Designing a minibinder against a Sphingomonas LprI-like protein

The site considered here is a helical surface where arginines and aspartates lie among neutral polar side chains, leucines and a tyrosine. A binder has to cover this mixed surface while compensating any charged or polar groups that it takes out of water. The target is a lysozyme inhibitor LprI-like N-terminal domain-containing protein from Sphingomonas, and the sequence shown may be a single domain of it. All structures and binding effects described here are computed, not measured.

Target sequence: MRRVILIAGALSAAPAAAQSASDYRAADTQLNAAYRTVMARMQQIDRGTKPSDLPAPERSGPTYAQALLASQRAWLAYRDANCRAFSYEYRGGSAQGLSNRVCLTRVTRARTAELRQMQSIFAPK

Starting binder, 63 residues: MNVEKLEEAIEKYIKDPEDLEYIKREFDESKEELEEDPQAFENFKDRARIFAEDPELFDSFLS

The predicted pose of the binder on its target:
Amino acid sequence: MRRVILIAGALSAAPAAAQSASDYRAADTQLNAAYRTVMARMQQIDRGTKPSDLPAPERSGPTYAQALLASQRAWLAYRDANCRAFSYEYRGGSAQGLSNRVCLTRVTRARTAELRQMQSIFAPK
Amino acid sequence: MNVEKLEEAIEKYIKDPEDLEYIKREFDESKEELEEDPQAFENFKDRARIFAEDPELFDSFLS
């Protein structure tokens, strides 16, 4: 039996990959739930907003729901590009995919926190 | 999970060519996982829905 280094890389790679996929899936689930909650609230605000409630410059701007949607689309593009860049620490290597998924999980959790903050800001009194 | 129907919904309801290219690339890269993991399927469906021109029709098509 080899001491501390007995094929440790091979033995740990499969559990780390499975854990990484599970962590990302959970983070993604929480993100989608948070986004749906804020979007439902934005749509509710939009239903209660008449054009006469807004100064003229704002009447041609995006609705609350449209602003959130645009924000989420931009964030998705940012996340994917950012985590691709982070994964280049291991570009072309066996750790690149794991590195990318760890980054995706971290950034996704951060966005969920932002969406929950937005939910709090726009909550009914 | 009906991955083939999800692909059809993506092609039918995502009209912006850049959005379609983005979602289709992610779909192709994830297809095996989507076939095997119900949570992955639902998560992807929710993400693709963000880009659908008529999200309620997208949902109905997949129901």
């Amino acid at each position: 039996m080899r001491r501390v280094i007995l094929i440790a890389g091979a033995l740990s790679a499969a559990p780390a990959a499975a854990q990484s996929a599970s962590d990302y899936r959970a983070a993604d689930t929480q993100l989608n739930a948070a986004y749906r909650t804020v979007m439902a609230r934005m749509q509710q605000i939009d239903r209660g907003t008449k054009p006469s409630d807004l100064p003229a410059p704002e009447r041609s701007g995006p609705t609350y729901a449209q602003a959130l949607l645009a924000s989420q689309r931009a964030w998705l593009a940012y996340r994917d590009a950012n985590c691709r860049a982070f994964s280049y620490e291991y570009r072309g290597g066996s750790a690149q995919g794991l590195s990318n998924r760890v980054c995706l999980t971290r950034v996704t959790r951060a966005r969920t926190a932002e969406l929950r903050q937005m939910q709090s800001i726009f909550a009914p009194k | 999970m009906n991955v083939e129907k999800l692909e059809e919904a993506i092609e039918k309801y995502i009209k912006d060519p850049e959005d379609l290219e983005y979602i289709k690339r992610e779909f192709d890269e994830s297809k095996e996982e989507l076939e095997e993991d119900p949570q992955a399927f639902e998560n992807f469906k929710d993400r693709a829905r963000i880009f659908a021109e008529d999200p309620e029709l997208f949902d109905s098509f997949l129901s």

The starting binder meets the target mainly through its third helix, with Q39, N43, D46, R47 and F51. Its second helix adds D19, Y22 and E33, and the connecting loop adds D37. Each variant is built on the incumbent, the best design so far, and compared with it. Substitutions are always in the binder.

The first variant, N43K, replaces a third-helix asparagine that lies against target D28 and hydrogen-bonds to target T29 and the backbone of target R25. Predicted affinity is lower, and the binder can no longer be placed reliably on the target. Lysine is longer and charged, and probably cannot reproduce the amide's hydrogen bonds in the same space. The starting design remains the incumbent.

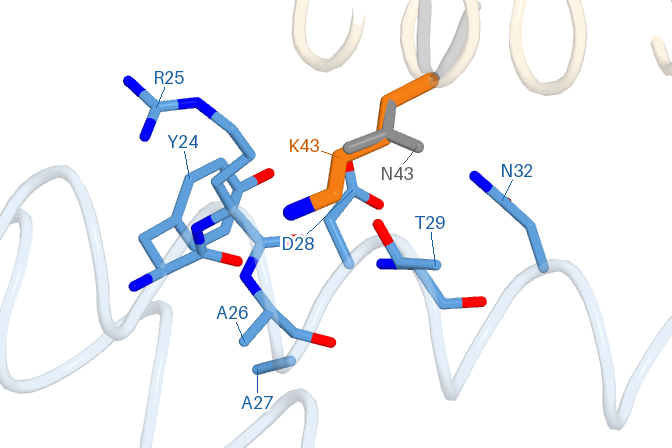
N43K is laid onto the earlier design's pose near target R25, D28 and T29, with the old side chain gray, the new one orange and target residues blue. Only one of the repeated predictions is pictured each time, with dashes for its possible hydrogen bonds; some don't hold up in repeat predictions, and the text doesn't count them.

One helical turn along, R47V removes an arginine that forms a salt bridge with target D28 and rests on target L76, close to the like charge of target R79. This variant also has lower predicted affinity, and its binding mode is uncertain. With nothing else changed, relief from the nearby positive charge may not make up for the contacts that the long side chain provides.

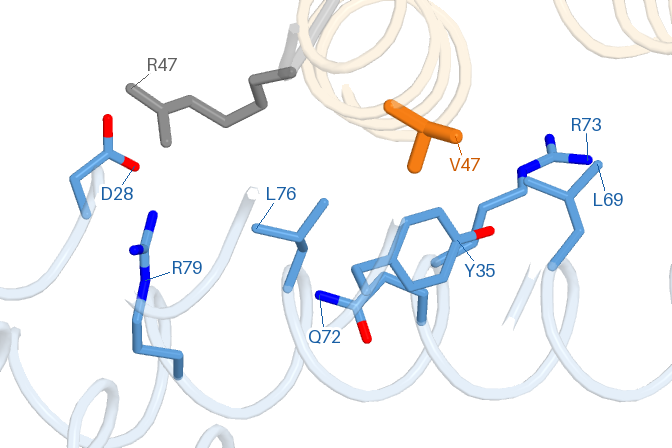
R47V is shown with target residues including D28, L76 and R79.

A40S adds a hydroxyl to a third-helix alanine that only grazes target R25. The result is lower predicted affinity, with no dependable model of the complex. So light a contact does not explain the loss, though serine's weaker tendency to form helices could contribute.

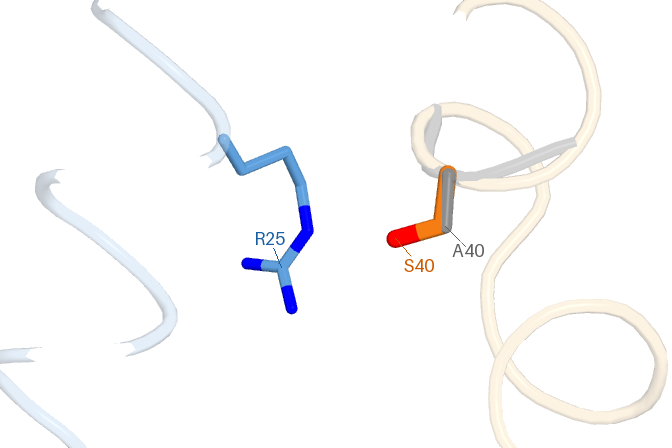
A40S is overlaid on the earlier design's pose beside target R25.

I50N puts an amide farther along the third helix, where isoleucine lightly brushes target Y35, L69, Q72 and R73. Predicted affinity comes out lower. The new contacts cannot be assigned with confidence, but a polar group plausibly fits poorly beside the target's tyrosine and leucine.

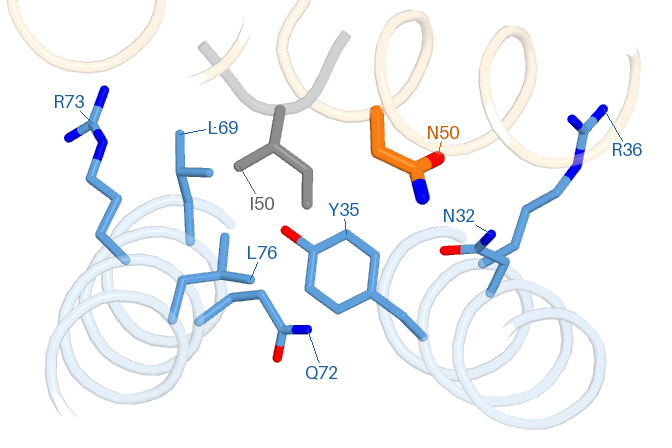
I50N appears among target residues including Y35, L69, Q72 and R73.

I50S exchanges the same loosely contacting isoleucine for a small hydroxyl side chain. Again the predicted affinity is lower and the binder's placement is unresolved. Taken with the asparagine result, this suggests that the position needs nonpolar bulk.

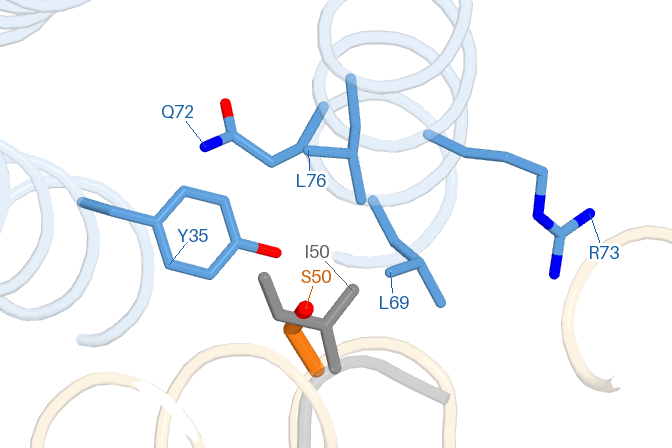
I50S is shown with target Y35, L69, Q72, R73 and L76.

N43Q keeps the amide that bonds to target T29 and the R25 backbone, but extends it by a methylene. The variant has lower predicted affinity and no well-defined bound arrangement. An amide alone is apparently not enough, and its distance from the helix probably matters.

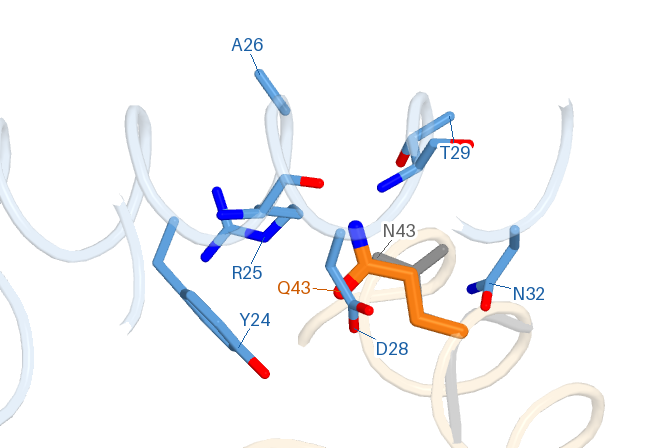
N43Q is superimposed on the earlier design's pose near target R25, D28, T29 and N32.

N43S shortens that side chain, offering a hydroxyl where asparagine meets target R25, D28 and T29. Predicted affinity is lower here too, without a trustworthy pose. The lysine, glutamine and serine results together suggest that this spot selects for both the reach and the hydrogen-bonding pattern of asparagine. The starting design is still the incumbent.

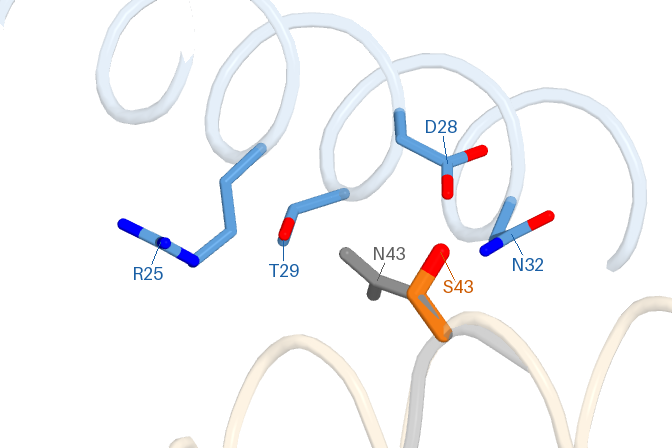
N43S is placed on the earlier design's pose with target R25, D28, T29 and N32.

D46F puts an aromatic ring in place of a third-helix aspartate that touches target N32 and forms a salt bridge with target R36. Predicted affinity is much higher, and this variant becomes the incumbent. The ring lies against target N32, Y35 and R36, and probably gains more by covering that surface than an exposed ion pair supplies. Contacts shift elsewhere too. Binder N43 gains a hydrogen bond to target N32, and binder I50 gains a backbone hydrogen bond with target R73. Meanwhile, binder D19 loses its salt bridge to target R73, and binder E26 comes near the like charge of target D80.

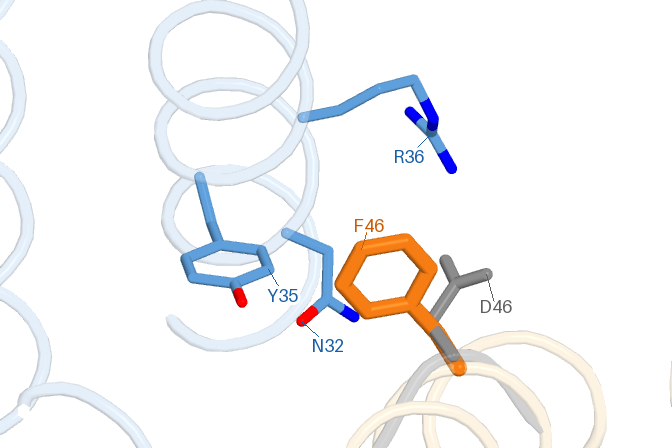
D46F is shown with target N32, Y35 and R36.

Y22H, A40G and F46V are made together. In the incumbent, Y22 rests against and hydrogen-bonds to target D80, A40 skims target R25, and F46 covers target N32, Y35 and R36. The combination gives much lower predicted affinity. H22 preserves the interactions with target D80, G40 has no persistent contact, and V46 reaches only target N32. Binder I50 picks up contact with target Q72, while binder E33 loses its salt bridge to target R25. Reduced coverage at position 46 is a plausible cause, but glycine may also loosen the helix, and the effects cannot be separated.

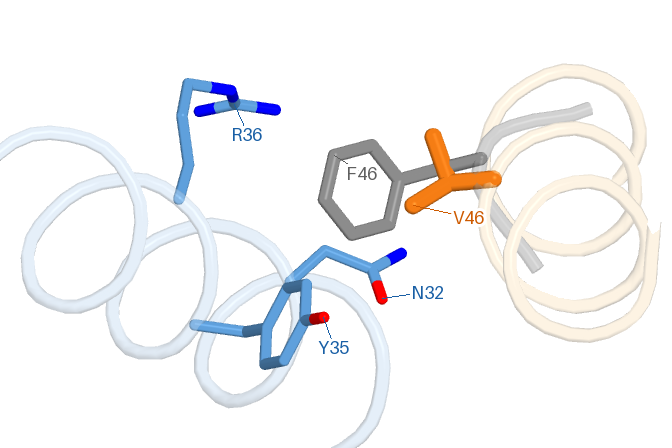
The F46V substitution is shown beside target N32, Y35 and R36.

I50L moves the branch point of a side chain that, in the incumbent, sits against target Y35 and L76, with a backbone hydrogen bond from this residue to target R73. Predicted affinity is higher, so L50 is carried forward with F46. Leucine retains the hydrogen bond and the contact with target Y35, but trades target L76 for L69. Its shape may suit this nonpolar patch better, and leucine is also generally more favorable in a helix.

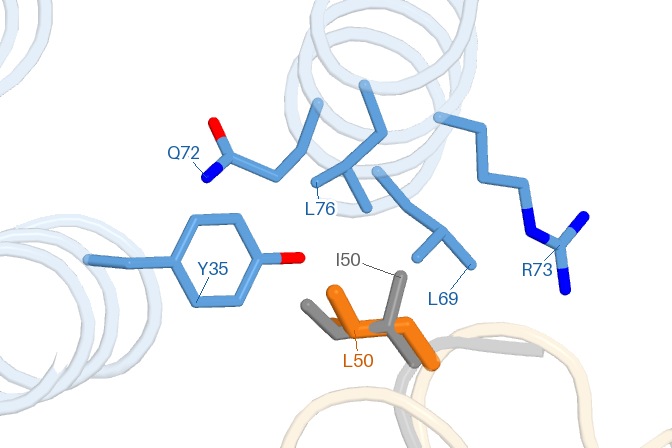
I50L is drawn with target Y35, L69, Q72, R73 and L76.

R47F introduces a ring where arginine now hydrogen-bonds to target Y24, as well as pairing with target D28 and lying by target L76 and R79. Much lower predicted affinity follows. Phenylalanine keeps only the contact with target L76. As with valine, the likely problem is that polar interactions are surrendered with too little gained in return.

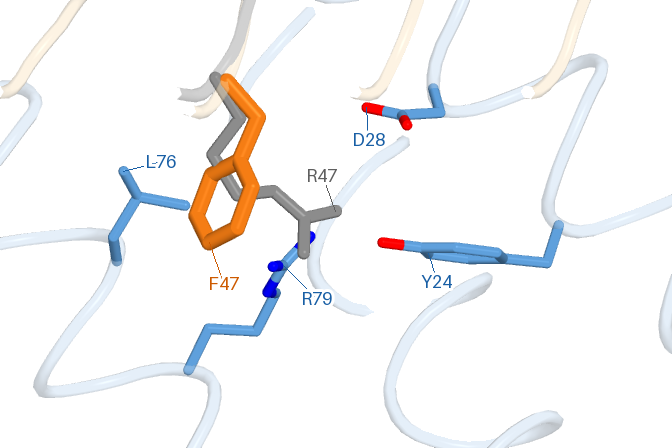
R47F appears with target Y24, D28, L76 and R79.

The next variant combines E33W, F51D and A52W. Binder E33 forms a salt bridge with target R25, F51 lies across target R73 and L76, and the loop residue A52 has only a glancing contact with target R73. Predicted affinity is much lower, and no reliable complex emerges. Removing an ion pair, putting a charge beside a leucine and adding bulky tryptophans could each do harm, so no single substitution can be blamed.

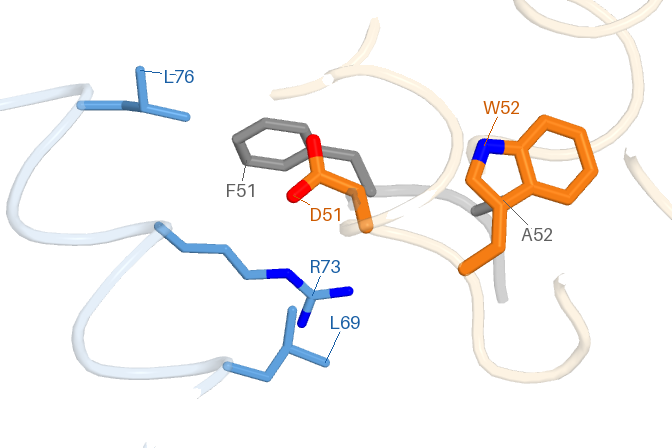
F51D and A52W are laid onto the earlier design's pose near target L69, R73 and L76.

A52L on its own enlarges the loop alanine at the fringe of target R73. Predicted affinity is essentially unchanged, and the incumbent keeps its alanine. Leucine also makes only marginal contact with that arginine. Elsewhere, binder L50 gains contact with target Q72, binder E26 is no longer close to target D80, and binder R47 loses its hydrogen bond to target Y24. Position 52 seems to contribute little directly.

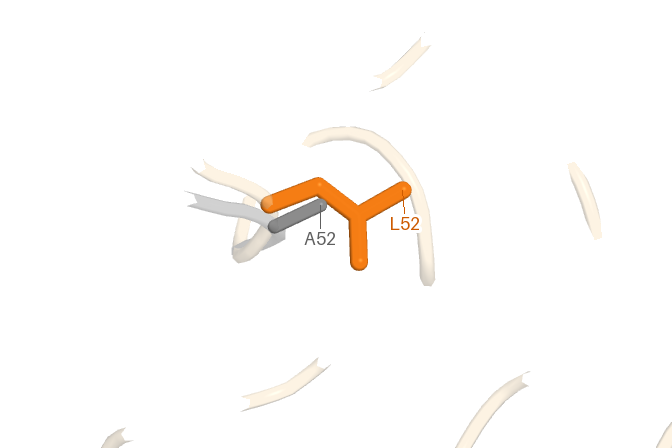
A52L is shown with no target residue near enough to be drawn.

Q39D replaces a glutamine early in the third helix that leans on target R25 and hydrogen-bonds to target T29. The predicted affinity is lower. Aspartate makes no lasting contact with the target, despite the arginine nearby. It is probably too short, a reminder that opposite charges need suitable geometry to form a salt bridge.

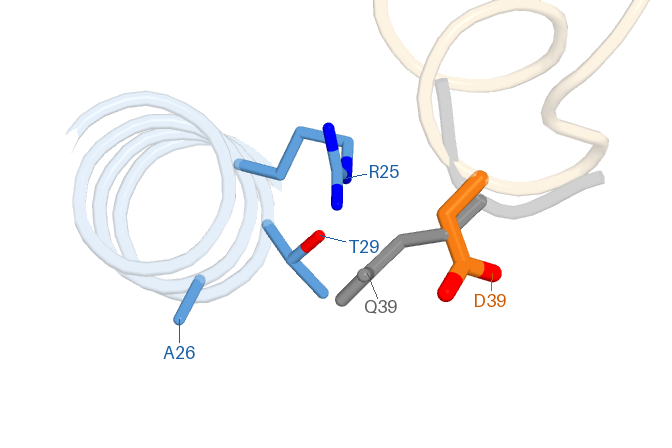
Q39D is shown near target R25, A26 and T29.

F51Y adds a hydroxyl to the ring that rests on target R73 and L76. With higher predicted affinity, this variant becomes the incumbent, carrying F46, L50 and Y51. Tyrosine touches the same target residues, so the contacts do not account for the gain. A ring with a polar edge may simply suit a partly exposed position beside arginine.

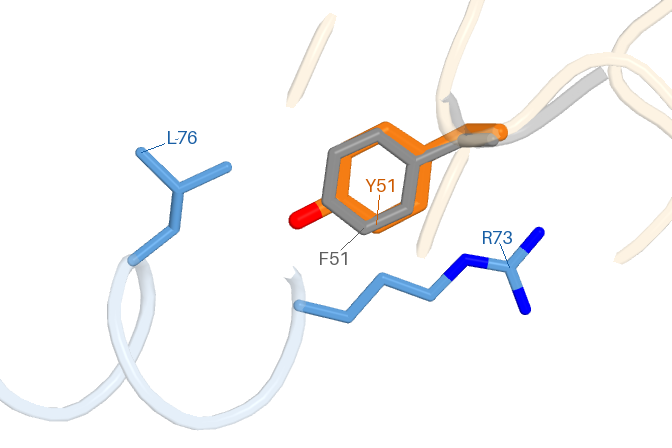
F51Y is drawn beside target R73 and L76.

Y13F, E26K and F44L come as a set. Binder Y13 in the first helix and F44 in the third have no sustained target contact, while E26 in the second sits near the negative charge of target D80. Predicted affinity is lower, and the set is not kept. K26 does form a salt bridge with target D80, while F13 and L44 remain out of steady contact. Those two substitutions may disturb the binder's own packing, but this variant does not isolate the cause.

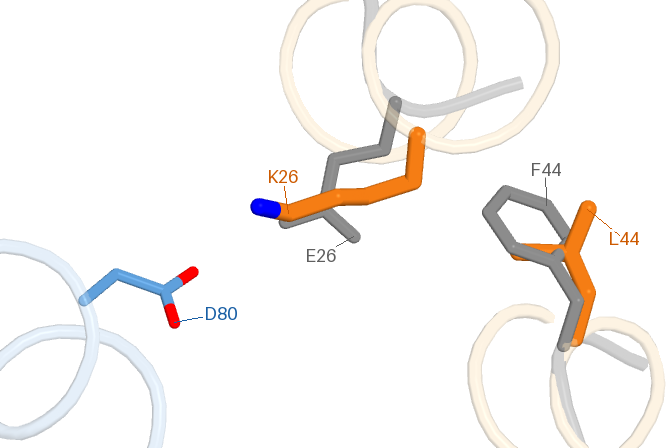
E26K and F44L are shown with target D80.

Another variant joins E26K with R47T and A52V. In the incumbent, E26 lies near target D80, R47 engages target Y24, D28 and L76 while close to target R79, and A52 now has no regular target contact. Predicted affinity is higher, and all three substitutions are kept. K26 forms a salt bridge with target D80, although it approaches the like charge of target R79. T47 only just reaches target L76, and V52 makes no stable contact. Since the single substitutions at position 47 both give lower predicted affinity, context may matter here. The new salt bridge could offset the lost one, while removing R47 could avoid crowding positive charges around target R79. Neither E26K nor R47T is tested alone, nor is A52V, so this remains an inference.

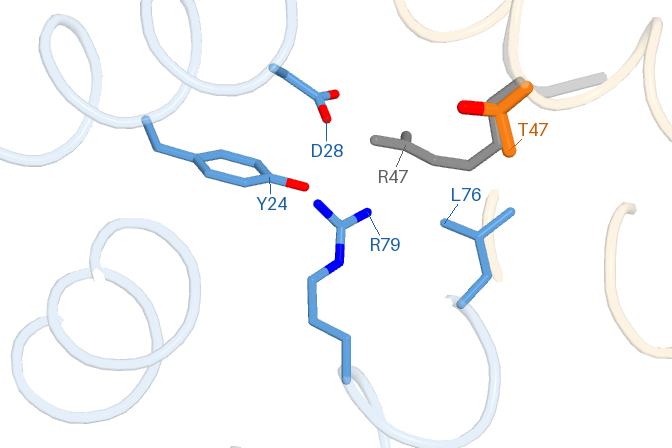
R47T is shown with target Y24, D28, L76 and R79.

That variant is the best design overall. It carries E26K, D46F, R47T, I50L, F51Y and A52V, has a confidently modelled interface, and has much higher predicted affinity than the starting binder.

Final binder: MNVEKLEEAIEKYIKDPEDLEYIKRKFDESKEELEEDPQAFENFKFTARLYVEDPELFDSFLS

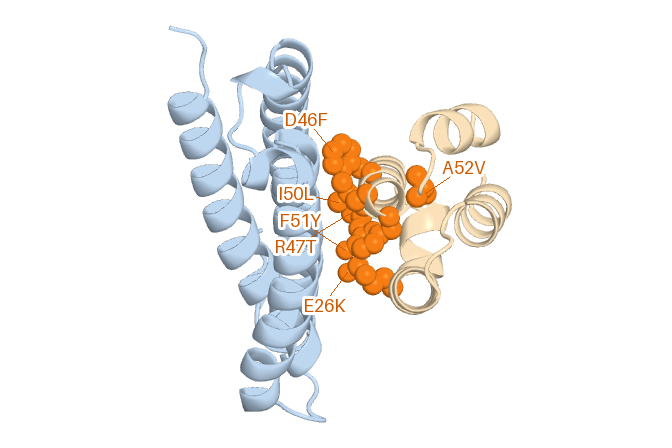
The whole final complex is shown with the target pale blue, the binder pale orange and the side chains that differ from the start as orange spheres.

Against this target, the predictions favor a binder helix with precise polar contacts at one end and hydrophobic packing toward the other. At the polar end, binder Q39 and N43 meet the target stretch from R25 to N32, and every replacement tried for either amide gives lower predicted affinity. Farther along, the preferred residues are an aromatic ring at position 46 over target N32, Y35 and R36, a leucine at 50 against target Y35 and L69, and a tyrosine at 51 on target R73 and L76. The ring at 46 gives the largest predicted gain of any single substitution.

Around that helix, the favored design complements the target's charges. Binder E33 and D37 pair with target R25, against which the small A40 also packs, while binder Y22 and K26 engage target D80. The predictions argue against small polar residues at 50, a short acid at 39, serine at 40 and a change of reach at 43. They also disfavor swapping R47 for a hydrophobic residue on its own, and its removal is favorable only in the combination that also supplies a salt bridge from position 26.